Biochemist: The target is a glutaredoxin family protein from a Tissierellia bacterium: MKKILIYSANSCSNCTAAKEYIKEKGYDYEEKNVSLDPEAKKELIGMGYMKVPVIMIDDDVVVGFNKSKLDELL

The starting nanobody, numbered sequentially rather than by an antibody scheme, is: EVQLVESGGGLVQAGGSLRLSCAASGFTVSKYSTTWYRQAPGKEREWVAAITSNGRTIYADSVKGRFTISRDNSKNTVYLQMNSLKPEDTAVYYCNVLQVSDGGELEDYWGQGTQVTVSS

All structures and outcomes here are computed predictions, with no experimental check.

Round 1 is D102N, in the binder's CDR3. What does it do?

Structural biologist: The backbone of D102 hydrogen-bonds to target S13. Predicted binding is unchanged, so the starting design stays as the parent, our best so far. Asparagine makes additional hydrogen bonds with S13, but they bring no evident benefit.

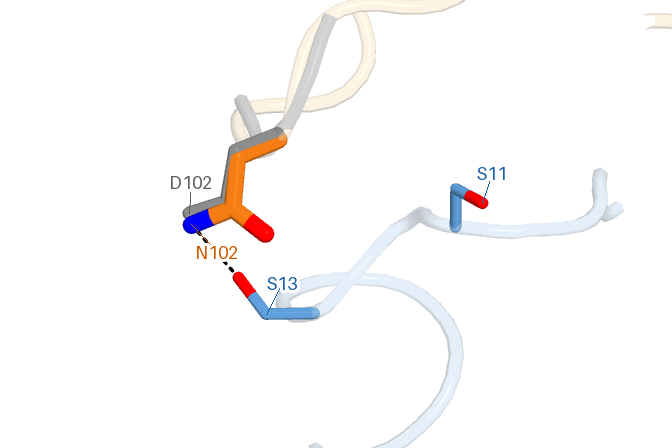
D102N beside target S11 and S13, with the old side chain gray, the new one orange and target residues blue. Only one of the repeated predictions is pictured each time, with dashes for its possible hydrogen bonds; only those that persist from model to model count as bonds in the text.

Biochemist: What about E105D?

Structural biologist: E105 lies against target K51 and forms a salt bridge with it. The edit comes out level in the prediction, and the parent stays. Aspartate keeps the bridge, while binder G103 and L106 pick up contacts with K51. Either acid seems able to reach this lysine.

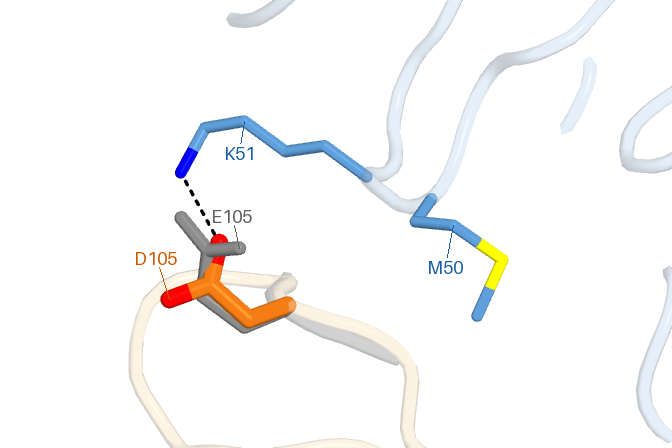
E105D with target M50 and K51.

Biochemist: How does V100Q fare?

Structural biologist: V100 rests against target A9. Predicted affinity falls, so the edit is dropped. Glutamine trades that contact for a hydrogen bond to the backbone of target N10, probably a poor exchange for a compact hydrophobic fit.

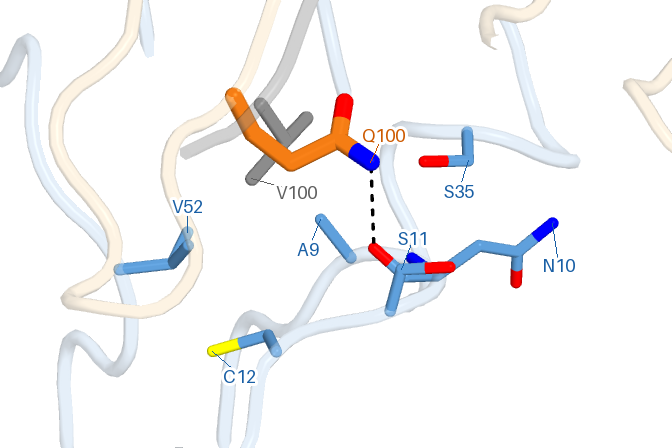
V100Q near target A9, N10 and S11.

Biochemist: And V100F, at the same contact with target A9?

Structural biologist: It comes out far behind in the prediction and is discarded. The binder has no reliable placement, so I cannot describe new contacts. Together with glutamine, this suggests that the spot suits a small nonpolar side chain.

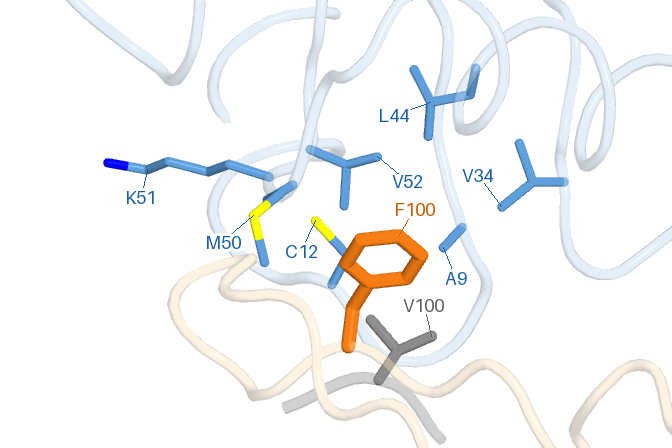
V100F with nearby target residues, including A9, C12 and V34.

Biochemist: What happens with G104I?

Structural biologist: G104 makes a backbone-to-backbone hydrogen bond with target V52. Predicted binding is sharply reduced, and we keep glycine. The modelled complex is too uncertain to read. A branched side chain may crowd this close approach or restrict the loop's shape.

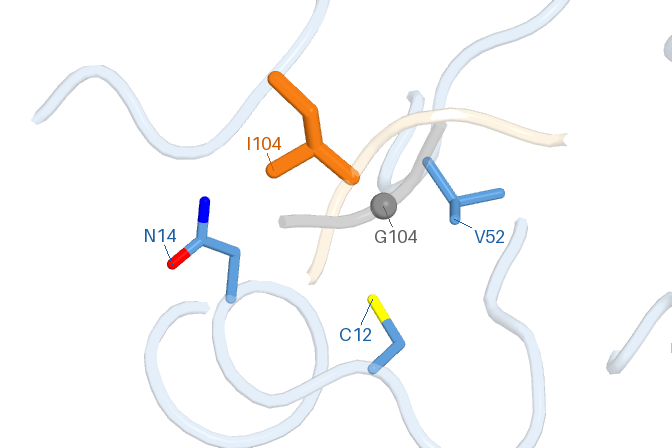
G104I near target C12, N14 and V52.

Biochemist: Round 6 combines T52L/L106S. What do those residues touch?

Structural biologist: T52, in CDR2, contacts target L36. L106 nestles against target M50 and V52 and shares a backbone hydrogen bond with M50. The pair is expected to hurt, so neither is kept. The binder shifts: L52 spreads over target S35 through P38 and K41, while S106 hydrogen-bonds to the backbone of target V52 but leaves M50. Binder S33, W47 and N96 each lose an original contact. Extra bulk at 52 or lost hydrophobic surface at 106 could be responsible.

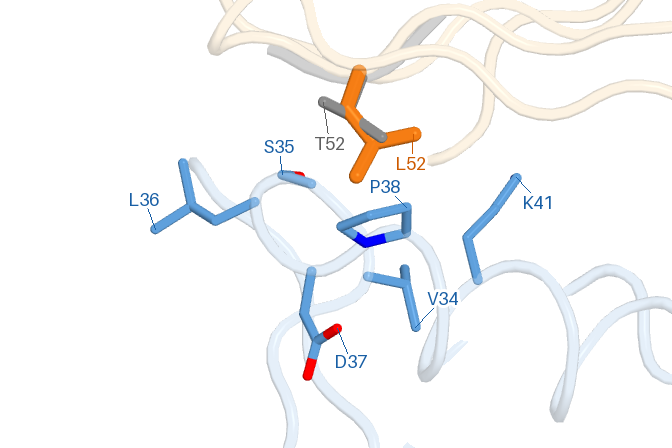
T52L near target S35, L36, D37, P38 and K41, with the old binder laid onto the new pose.

Biochemist: How about T52V/S101T?

Structural biologist: T52 sits against target L36, and S101 only grazes target S11. Predicted affinity rises, and this becomes the parent. Binder V52 keeps the L36 contact, T101 remains marginal, and binder R56 gains a hydrogen bond to the L36 backbone. Replacing threonine's hydroxyl with a methyl plausibly suits a leucine neighbor, but neither edit is tested alone.

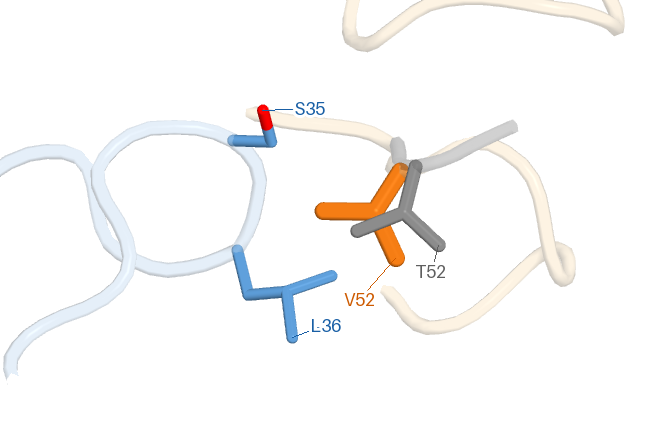
T52V beside target S35 and L36.

Biochemist: On that parent, what does S33T do?

Structural biologist: S33, in CDR1, hydrogen-bonds to the backbone of target S35. The edit comes out ahead in the prediction and is carried forward. Threonine keeps the same bond. Its methyl may steady the hydroxyl or improve the fit, though the contacts don't settle that.

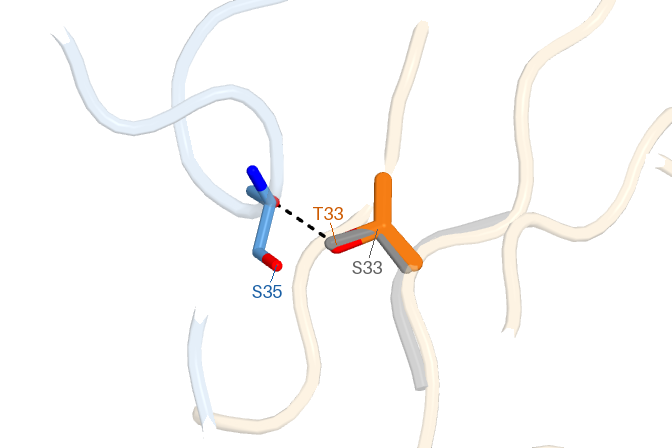
S33T beside target S35.

Biochemist: Does E105D behave differently in this background?

Structural biologist: Here E105 only brushes target M50 and K51. Predicted binding is again about the same, so glutamate stays. D105 forms a salt bridge with K51, and the backbone of binder G103 also bonds to that lysine. The bridge may be worth little because water competes for surface charges.

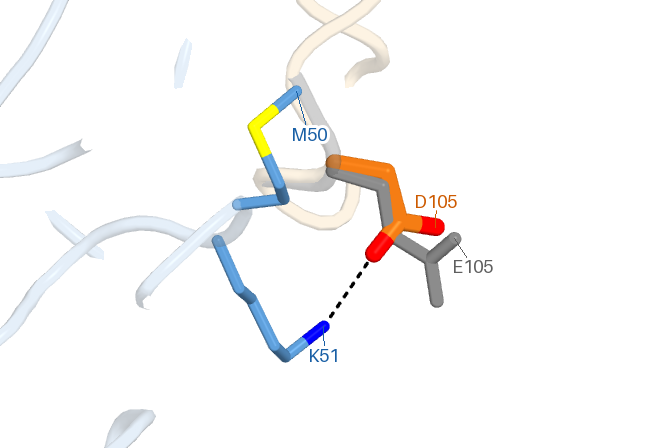
E105D near target M50 and K51.

Biochemist: What about K31L, in CDR1?

Structural biologist: K31 has no consistent contact with the target. The edit makes no appreciable difference to predicted affinity and isn't adopted. Leucine finds no partner either, which likely explains the indifference.

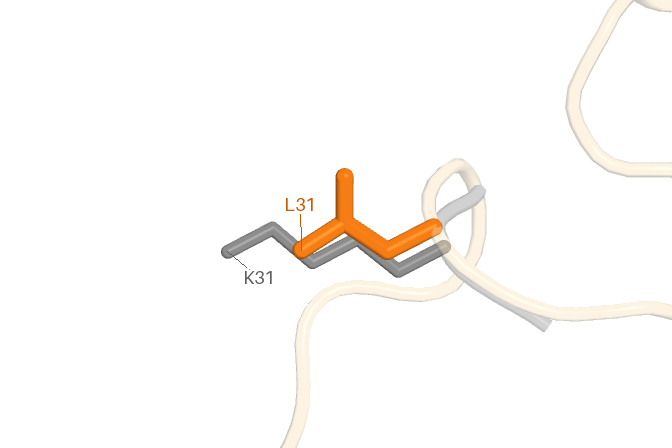
K31L, with no target residue close enough to be drawn.

Biochemist: Round 11 is D108F. What does the aspartate do?

Structural biologist: It forms a salt bridge with target K41. Predicted affinity falls steeply, and the parent stands. Phenylalanine lies against target K41, I45 and M50, but the bridge is gone. Binder N96 also loses its hydrogen bond to K41, although binder T35 gains one. The added nonpolar contact apparently cannot make up for leaving that lysine without its countercharge.

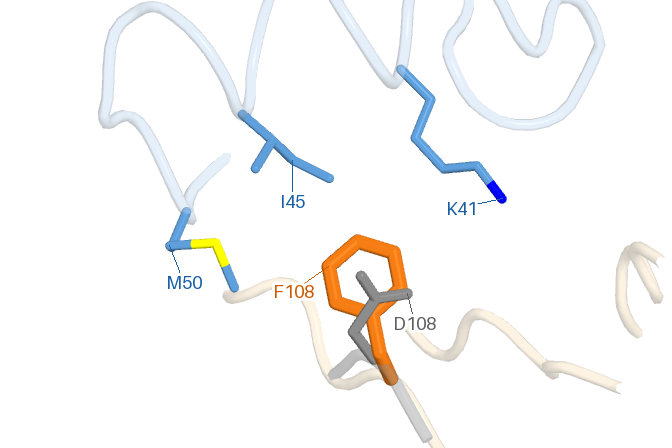
D108F with target K41, I45 and M50.

Biochemist: And L98I/G103A?

Structural biologist: L98 contacts target V34 and K41, while G103 skims target N14, K51 and V52. Predicted binding is reduced, so both are dropped. I98 keeps K41 but misses V34, A103 remains peripheral, and binder I58 loses touch with target P38. Leucine's shape may reach V34 better, though alanine could also be disturbing the loop.

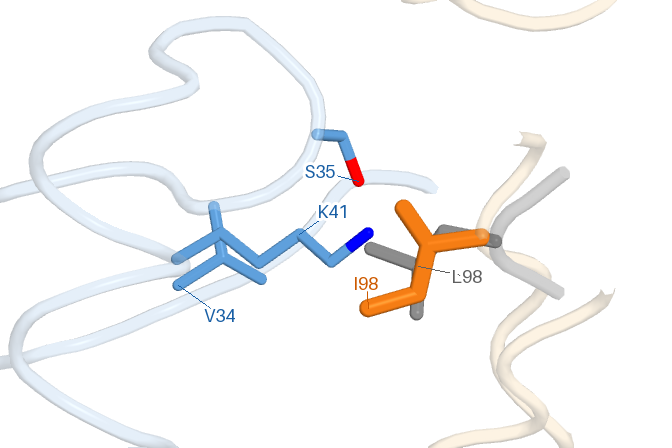
L98I beside target V34, S35 and K41.

Biochemist: What comes of E107Y?

Structural biologist: E107 makes no lasting contact with the target. Predicted binding is improved, and tyrosine joins the parent. Y107 has no lasting contact either, but binder D102 gains backbone and side-chain hydrogen bonds with target S13. The effect may be indirect, through the shape of CDR3. Similar bonds bring no benefit with D102N, so they are at most a partial explanation.

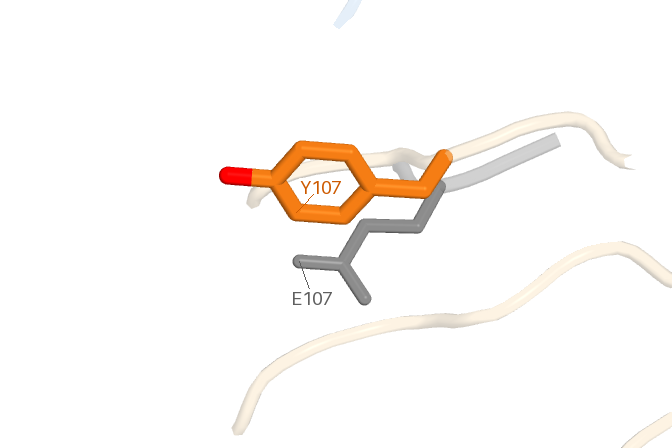
E107Y, with no target residue close enough to be drawn.

Biochemist: How does the combination E105M/L106S turn out?

Structural biologist: E105 lightly touches target M50 and K51. L106 lies against target M50 and V52, with its backbone bond to M50. The pair is expected to hurt badly and is rejected. No dependable binding arrangement emerges. Both designs containing L106S do worse, which points toward a need for leucine's hydrophobic bulk, but each carries a second edit.

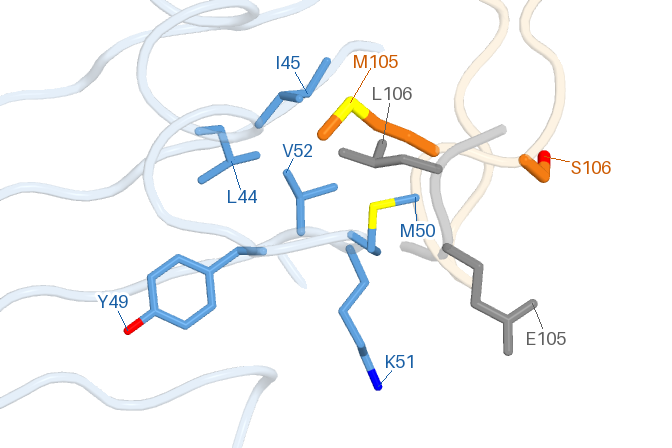
E105M/L106S with nearby target residues, including M50, K51 and V52.

Biochemist: What about G104F?

Structural biologist: G104 still has its backbone bond to target V52. The edit comes out behind in the prediction, so glycine remains. Phenylalanine preserves that bond and contacts target N14 and K51. Binder G103 gains backbone bonds to target S13 and N14, but D102 loses its backbone bonds to S13, and V100 leaves target A9. Given the isoleucine result too, a bulky side chain here probably unsettles the loop's fit.

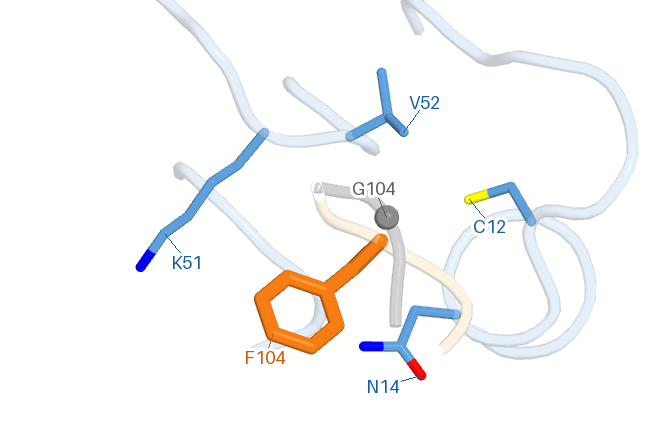
G104F near target C12, N14, K51 and V52.

Biochemist: And D108Y, at the salt bridge to target K41?

Structural biologist: Predicted affinity drops a long way, and we keep aspartate. Like phenylalanine, tyrosine contacts target K41, I45 and M50. Binder T35 and Y37 make new contacts, while W47 loses its hydrogen bond to target E39. Neither aromatic ring supplies a negative charge, which is the likely shared problem.

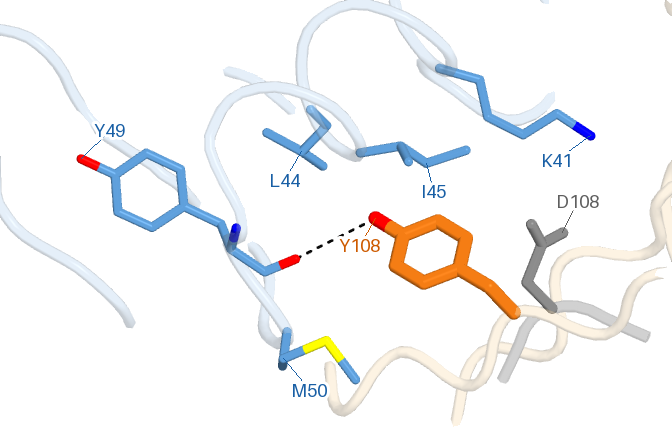
D108Y with nearby target residues, including K41, I45 and M50.

Biochemist: What does A50R do, in CDR2?

Structural biologist: A50 makes only glancing contact with target P38. Predicted binding is reduced, and the parent is retained. Arginine presses against P38 and hydrogen-bonds to the backbone of target V34, but binder W47 loses its bond to target E39. Fitting a long, charged side chain here may cost more than the new contacts return.

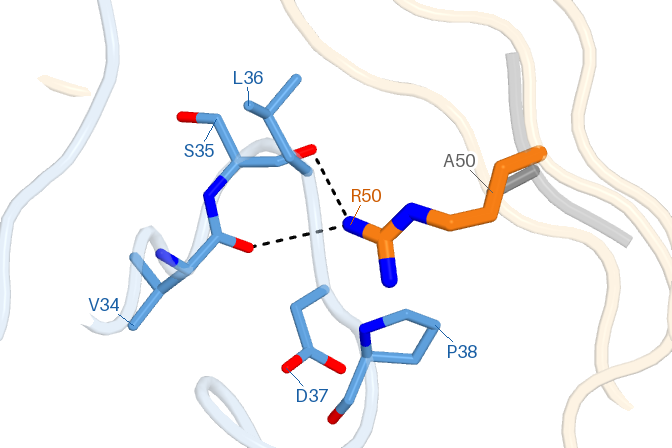
A50R beside the target stretch from V34 to P38.

Biochemist: What about R56L/D108G?

Structural biologist: R56 has only slight contact with target L36 in this parent, and D108 pairs with target K41. The design comes out far behind in the prediction and isn't kept. L56 remains marginal, G108 has no stable contact, and binder Y37 gains a hydrogen bond to K41. The missing salt bridge is the likelier cause, given the other edits at 108, though R56L may contribute.

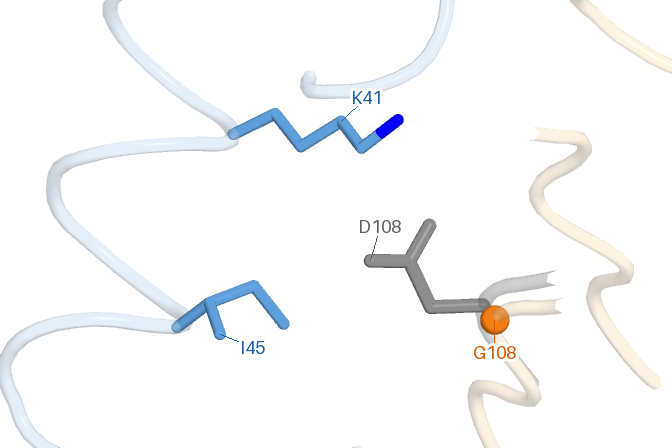
D108G near target K41 and I45.

Biochemist: Which design is best overall?

Structural biologist: The one from round 13, carrying S33T/T52V/S101T/E107Y. It is far ahead of the start in the prediction, with a confidently modelled interface: EVQLVESGGGLVQAGGSLRLSCAASGFTVSKYTTTWYRQAPGKEREWVAAIVSNGRTIYADSVKGRFTISRDNSKNTVYLQMNSLKPEDTAVYYCNVLQVTDGGELYDYWGQGTQVTVSS

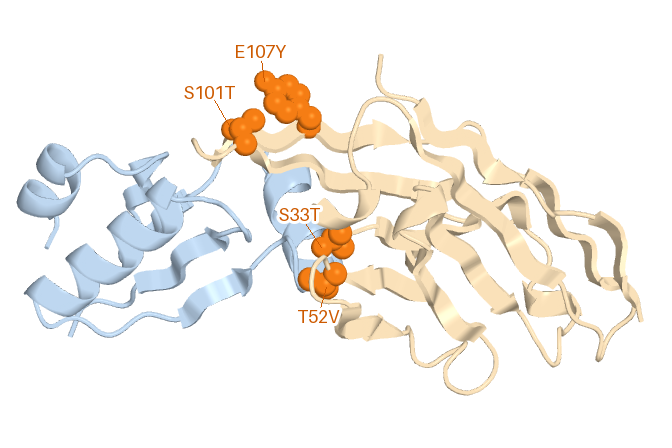
The final complex, with the target pale blue, the binder pale orange and side chains that differ from the start as orange spheres.

Biochemist: So what does this target want from a binder?

Structural biologist: The predictions favor an acidic partner for target K41, supplied by binder D108 and supported by a hydrogen bond from N96. Around it they favor well-fitted hydrophobic side chains: L98 against target V34 and K41, compact V100 against target A9, and L106 against target M50 and V52. The evidence for the two leucines comes only from paired edits. CDR3 also binds through its backbone, from D102 to target S13, G103 to target N14, G104 to target V52 and L106 to target M50. Glycine is the preferred residue at 104.

Outside CDR3, the predictions favor threonine at 33, bonding to the backbone of target S35. Binder V52 and I58 offer nonpolar surfaces to target L36, and framework W47 meets target P38 and E39. Tyrosine at 107 is favored even without a steady contact, whereas the single edits at 31, 102 and 105 change little.

They argue against removing the charge at 108, adding bulk at 100 or 104, putting arginine at 50, and probably shrinking 106 to serine. New contacts are generally not expected to help when they displace these existing ones.